# Nanobody variants against a Nocardioides PqqD family protein

Target, a PqqD family protein from Nocardioides: MRIDDTTTLRRNPSALGTSTGDTMVLLDERGEYLELNPVGVSVWECLEQPTTFGALVLLLATEYGAAAAQVRGDVLPFLDELAERGLVLLT

Starting nanobody (the binder), numbered sequentially along its chain: QVQLVESGGGLVQAGGSLRLSCAASGFTFSTTSMGWYRQAPGKQRELVAAIGSRGNTNYADFVKGRFTISRGNAKNTVYLQMNSLSVEDTAVYYCATLVNRRKDSGHRDYWGQGTQVTVSS

All structures were modelled, and all binding outcomes were predicted from those models rather than measured.

## 1. R102Y

Logged R102Y. Predicted affinity for the target: about the same. Neither the arginine nor the tyrosine at this CDR3 position kept a steady contact with the target, which probably explains why trading a positive charge for an aromatic ring mattered so little. The starting design remained the running best.

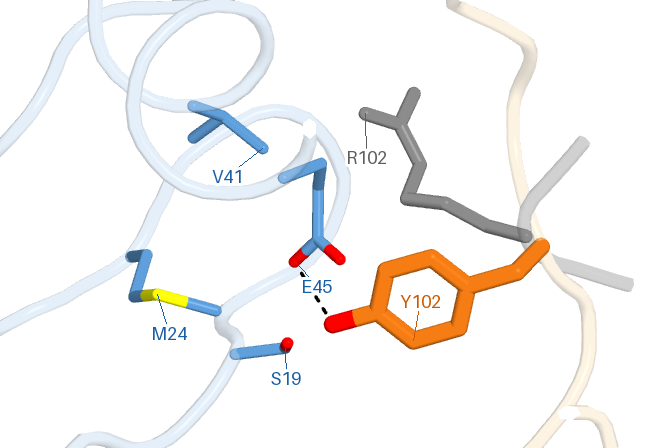
R102Y near target S19, M24, V41 and E45, with the old side chain in gray, the new one in orange and target residues in blue. Here and below, any dashes link polar atoms that lie close in one sampled model; some don't hold up in repeat predictions, and the text doesn't count them.

## 2. G52L

Relative to the running best, G52L was predicted to be detrimental to binding. Binder G52, in CDR2, had only grazed target T62, and with leucine there the binder could not be placed reliably. Glycine has no side chain, so the loop may have left no room for a bulky one. The mutation was dropped.

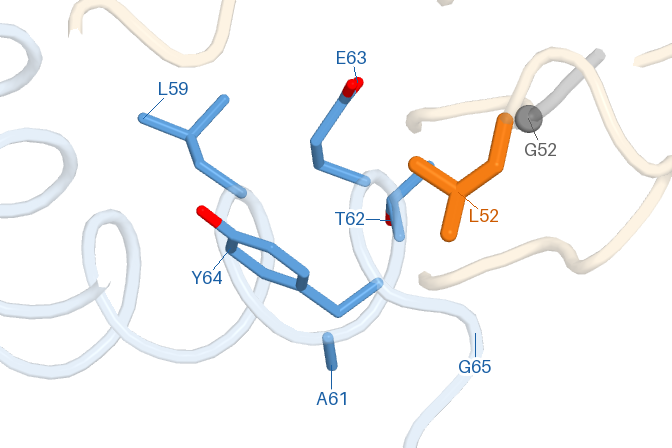
G52L laid onto the earlier design's pose, beside target L59 and A61 through G65.

## 3. S33P and I51G

I called S33P with I51G a predicted loser for binding the target. Binder S33, in CDR1, had hydrogen-bonded to target E63, while I51, in CDR2, had brushed target T62. The variant gave no dependable binding geometry. Proline lacks serine's hydroxyl, and removing the isoleucine side chain could have loosened CDR2, but the two effects could not be separated. Neither mutation was kept.

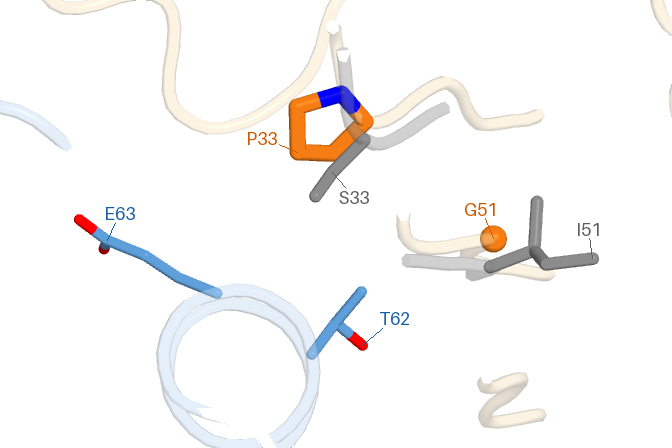
S33P and I51G with target T62 and E63.

## 4. G52S

G52S against the target: computed as unfavorable. The faint contact between binder G52 and target T62 gave way to an uncertain pose. Serine is far smaller than leucine, so the trouble seemed to go beyond bulk: the site may have lacked space for any side chain, or needed a backbone shape that glycine adopts most easily. The starting design stayed the running best.

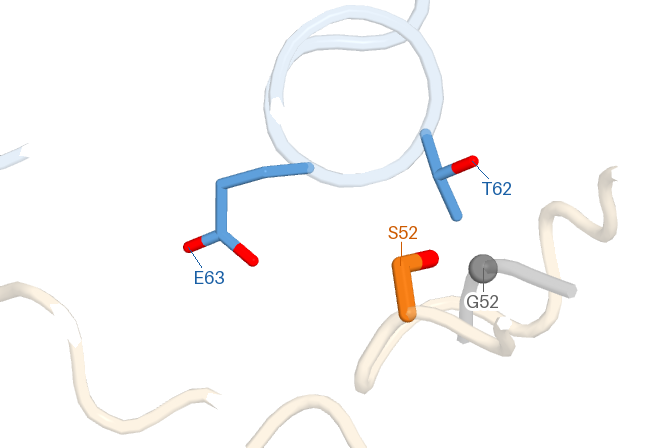
G52S with target T62 and E63.

## 5. R108K and D109P

The calculations indicated that R108K with D109P strongly favored complex formation. Neither of the original CDR3 residues had engaged the target steadily. In the variant the pose shifted, the backbone of binder K108 hydrogen-bonded to target E45, and binder P109 rested against target E45 and E48. More of the loop joined in: V99 met target S42, the N100 backbone hydrogen-bonded to target E45, and H107 hydrogen-bonded to the backbone of target G21.

Proline may have helped by stiffening the loop and removing a negative charge near the target's glutamates. Neither mutation was tried alone, however, so the credit belonged to the pair. This variant became the running best.

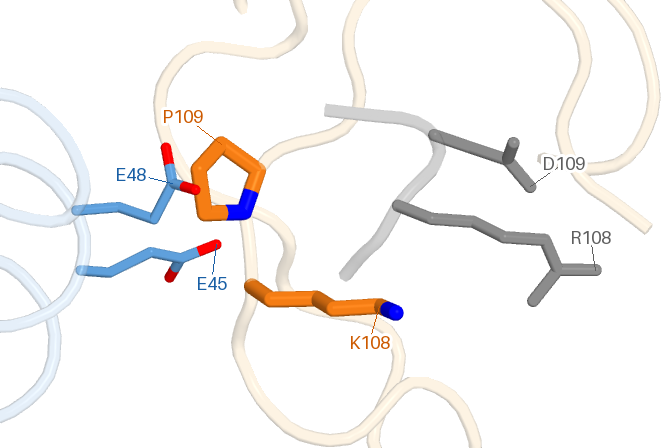
R108K and D109P with target E45 and E48, the old binder laid onto the new pose.

## 6. S33A

Logged S33A. Predicted affinity for the target: worsened. Without its hydroxyl, binder position 33 lost the hydrogen bond to target E63 and made only a glancing contact. Elsewhere, binder V99 traded target E63 for E45, the binder N100 backbone lost its bond to target E45, and framework W111 came away from target Q49. The serine appeared to help position the wider interface, and it was retained.

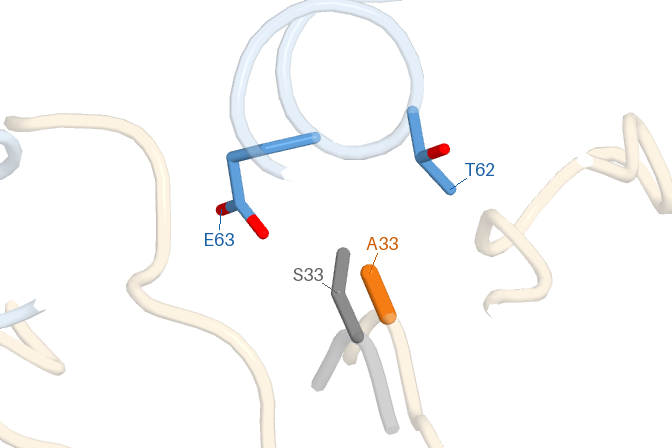
S33A with target T62 and E63.

## 7. G52A and Y59T

Relative to the running best, G52A with Y59T was expected to be highly detrimental to binding. Both CDR2 residues had made only marginal contacts, binder G52 with target T62 and binder Y59 with target L58. The variant had no trustworthy placement on the target. This fitted the earlier intolerance of side chains at position 52, although the loss of the tyrosine ring could also have contributed. Both mutations were discarded.

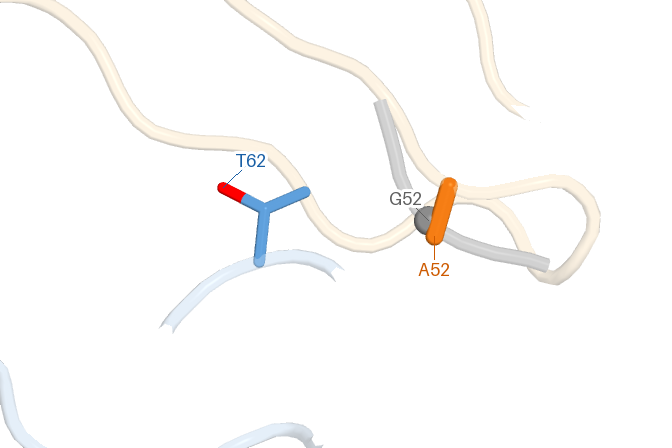
G52A with target T62.

## 8. H107K

I rated H107K a loser for predicted binding. Binder H107 had hydrogen-bonded to the backbone of target G21 and lain against target D22 and V41. Lysine merely skimmed target G21 and E45. The binder N100 backbone also lost its bond to target E45, and binder P109 lost its packing against target E45 and E48. Despite the acidic residues nearby, a flexible positive side chain was apparently a poor substitute for a compact ring that could both pack and hydrogen-bond. Histidine stayed.

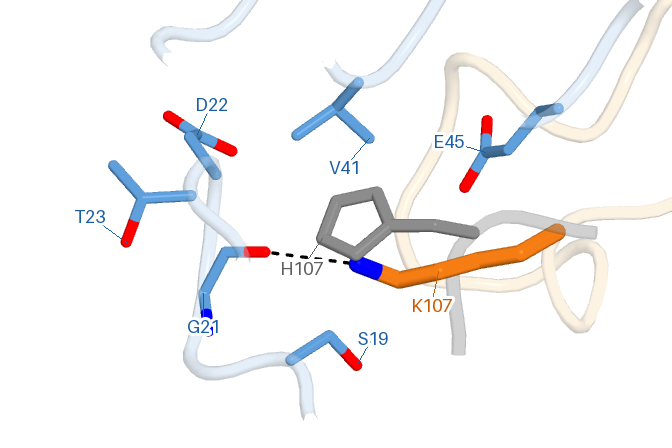
H107K with target S19, G21, D22, T23, V41 and E45.

## 9. V99D

V99D against the target: modelled as strongly unfavorable. Binder V99, in CDR3, had nestled against target S42 and E63, whereas the aspartate variant did not settle into a credible pose. A carboxylate here would probably be partly shielded from water and repelled by target E63 and nearby E45, costs that a neutral valine avoids. The running best was unchanged.

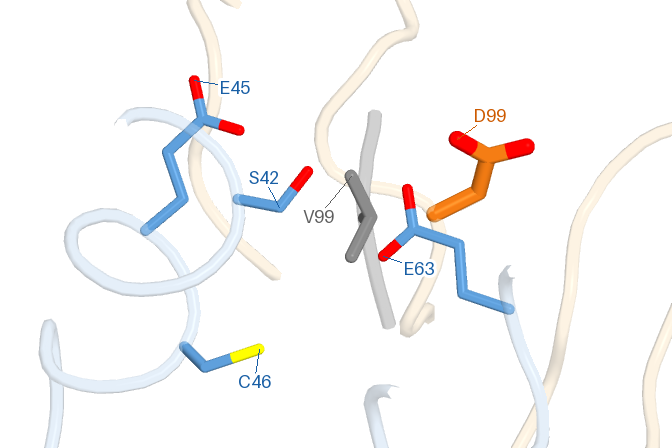
V99D with target S42, E45, C46 and E63.

## 10. G106D

The calculations indicated that G106D favored complex formation. Binder G106, in CDR3, had no persistent contact with the target, and the aspartate only just reached target S19. So light a contact did not explain the gain, though replacing glycine may have restricted the loop's motion. G106D was carried forward with R108K and D109P as the new running best.

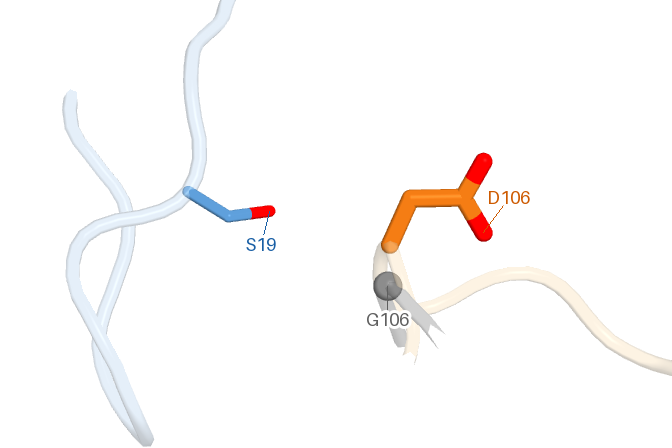
G106D with target S19.

## 11. V99R

Logged V99R. Predicted affinity for the target: greatly worsened. Where valine had simply leaned on target S42 and E63, arginine hydrogen-bonded to S42, formed salt bridges with target E45 and E63, and lay against each of them. Binder R101 also gained contact with target Y64.

Against that, binder S33 lost its hydrogen bond to target E63, framework Q44 left target P50, and binder L98 left target T62. Binder D61 came close to the like-charged target D5. The long side chain seemed to win its local contacts by disturbing the fit elsewhere. Together with V99D, this suggested a site suited to a small, uncharged residue, and valine was kept.

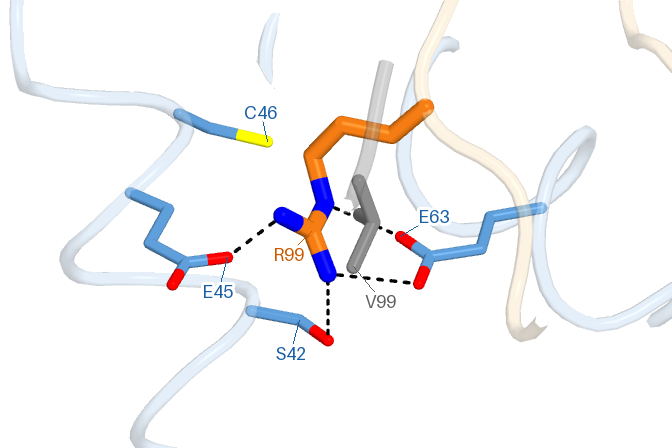
V99R with target S42, E45, C46 and E63.

## 12. G52S

Relative to the running best, which now carried three CDR3 mutations, G52S was predicted to be severely detrimental to binding. As before, binder G52 had touched target T62 only lightly, and the serine variant could not be positioned with confidence. The changes in CDR3 had apparently done nothing to relax the preference for glycine in CDR2. The mutation was again dropped.

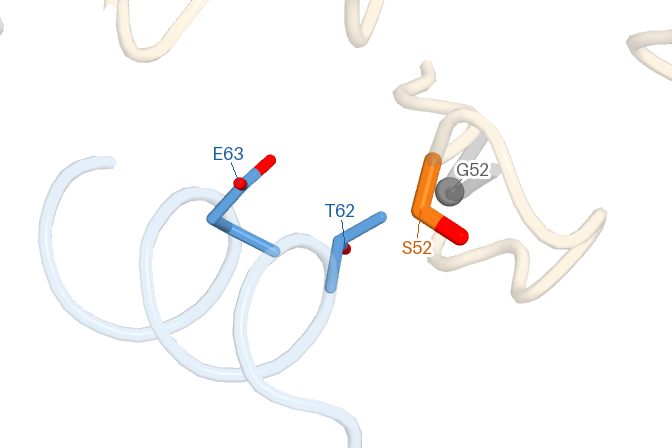
G52S with target T62 and E63.

## 13. N56L

I called N56L a heavy loser for modelled binding. Binder N56, in CDR2, had hydrogen-bonded to the backbone of target T62, near the end of a helix, and no reliable complex emerged with leucine. The two side chains are similar in size, but leucine cannot hydrogen-bond. Backbone groups at helix ends often need polar partners, so losing the amide was a plausible cause. Asparagine was retained.

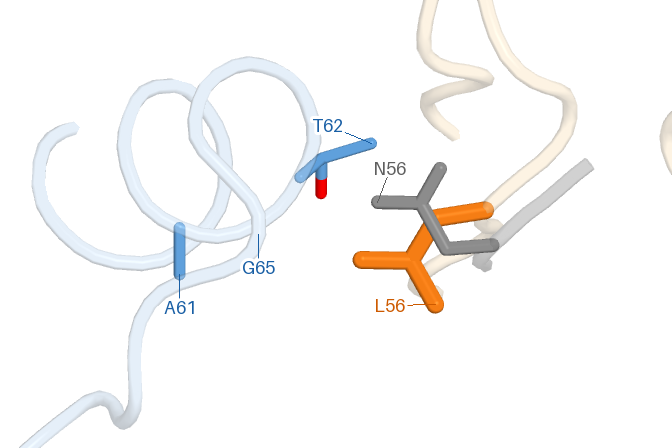
N56L with target A61, T62 and G65.

## 14. H107K

H107K against the target, now alongside G106D: computed as very unfavorable. The histidine's bond to the backbone of target G21 and its packing against target D22 and V41 were replaced by slight contacts with target D22 and E45. Binder V99 moved from target E63 to E45 and C46, binder Q44 lost target P50, and the binder N100 backbone lost its bond to target E45. In both backgrounds, lysine disturbed contacts well beyond its own position. It was not kept.

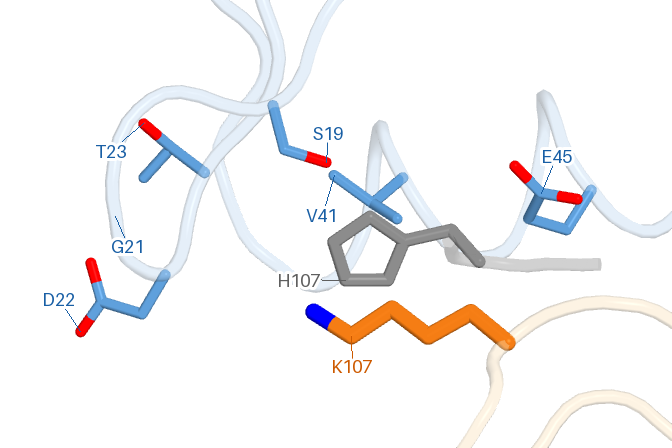
H107K with target S19, G21, D22, T23, V41 and E45.

## 15. N58L

The calculations indicated that N58L strongly disfavored complex formation. Binder N58, in CDR2, had sat against target L58 while hydrogen-bonding to target T62. The variant's pose was too uncertain to assign new contacts. A nonpolar side chain might look like a good match for the target's leucine, but the result suggested that the amide's bond to T62 mattered more. The running best stood.

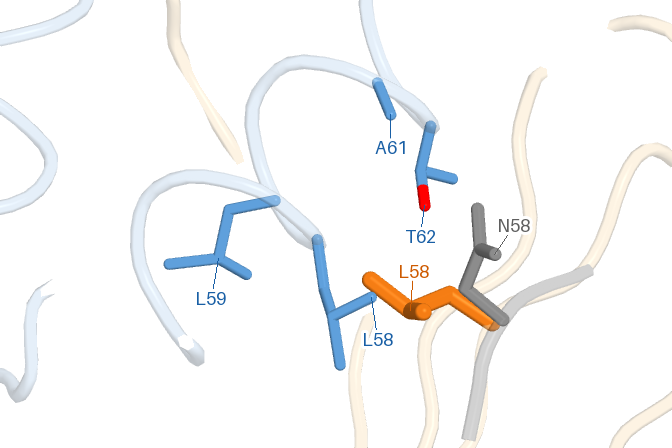
Binder N58L laid onto the earlier design's pose, beside target L58, L59, A61 and T62.

## 16. S33T

Logged S33T. Expected affinity for the target: worsened. Threonine preserved the serine's hydrogen bond and packing with target E63 and added contact with target T62. However, binder L98 lost its own contact with T62, and binder Q44 parted from target P50. The extra methyl group may have crowded a close-fitting spot. Read with S33A, this implied that position 33 needed both a hydroxyl and a small size, so serine stayed.

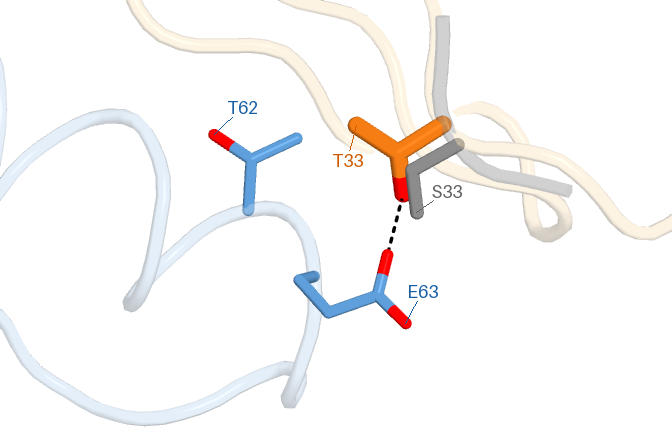
S33T with target T62 and E63.

## 17. L98I

Relative to the running best, L98I was predicted to be beneficial for binding. Leucine and isoleucine at this CDR3 position both lay against target L59 and T62, so the contact partners did not account for the difference. Isoleucine branches closer to the backbone, and may have fitted the helix surface better or steadied the base of the loop. L98I joined the running best.

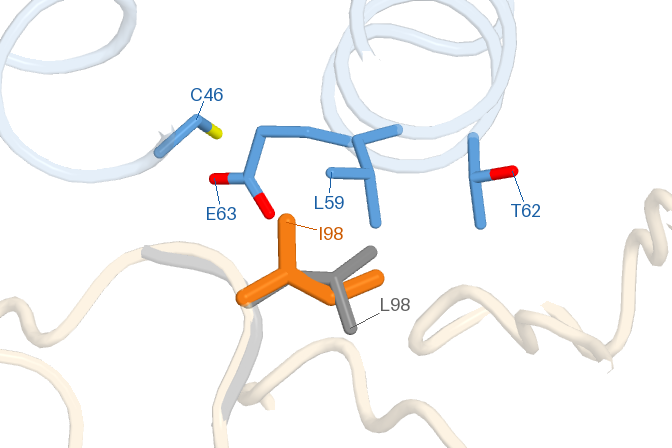
L98I with target C46, L59, T62 and E63.

## 18. R54V and H107Y

I rated R54V with H107Y a predicted loser for binding, by a wide margin. Binder R54, in CDR2, had grazed target Y64 and G65, and valine made no lasting contact. At binder position 107, tyrosine kept the bond to the backbone of target G21 and the packing against target S19 and V41 that histidine had in the running best. It also reached target E45, but lost the hydrogen bond to S19.

Elsewhere, binder Q44 lost target P50, the binder N100 backbone lost its bond to target E45, and binder R101 lost its salt bridge with target E63. The larger ring may have displaced CDR3, but a cost from removing the arginine could not be excluded. Neither mutation was kept.

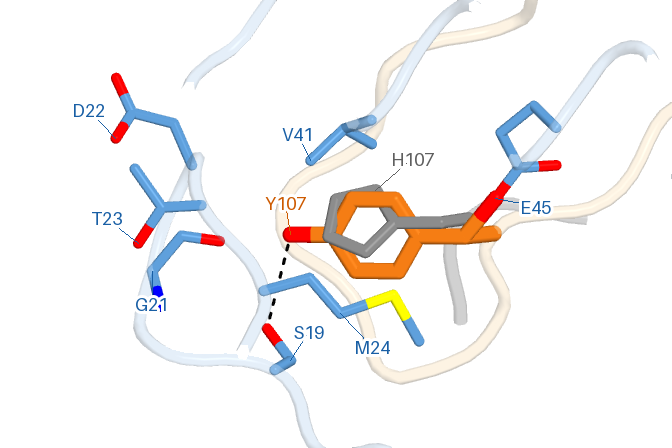
H107Y with target S19, G21 through M24, V41 and E45.

## The overall best design

The best design carried L98I, G106D, R108K and D109P. It was predicted to bind far better than the start, and its interface was modelled with confidence.

Final sequence: QVQLVESGGGLVQAGGSLRLSCAASGFTFSTTSMGWYRQAPGKQRELVAAIGSRGNTNYADFVKGRFTISRGNAKNTVYLQMNSLSVEDTAVYYCATIVNRRKDSDHKPYWGQGTQVTVSS

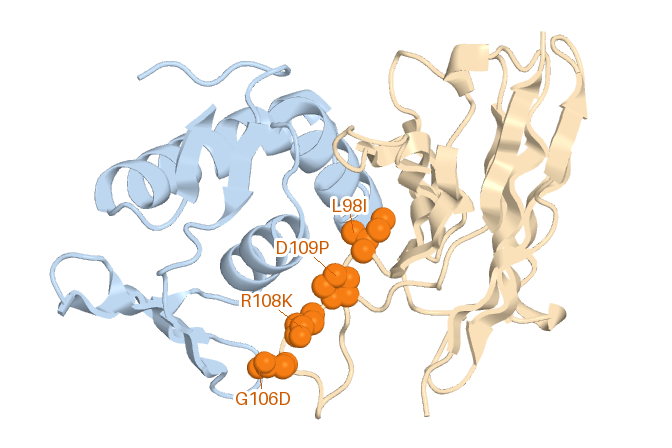
The whole final complex, with the target in pale blue, the binder in pale orange and the side chains changed by L98I, G106D, R108K and D109P as orange spheres.

## What this target wants from a binder

Along the target helix from A55 to E63, the predictions favored small polar side chains next to compact nonpolar ones. Binder S33 hydrogen-bonded to target E63, and binder N56 and N58 to target T62. Binder L47, A50 and I98 supplied the packing, with isoleucine preferred over leucine at 98. Glycine was favored at binder position 52 despite its minimal contact.

Around target E45 and E48, the predictions favored the binder pair K108 and P109, which brought proline packing and hydrogen bonds from the CDR3 backbone. They also favored a small, neutral valine at binder position 99, histidine at 107 to meet target S19, G21 and V41, and aspartate at 106 for reasons the contacts left open. The salt bridge from binder R101 to target E63 and the contacts of framework Q44 and W111 with the target's E48–P50 loop completed the modelled interface, though those positions were never varied.

The predictions argued against giving binder position 52 a side chain, enlarging S33 or removing its hydroxyl, putting leucine at 56 or 58, placing either charge at 99, or using lysine at 107. Even beside the target's glutamates, they favored preserving the overall fit over adding salt bridges at its expense.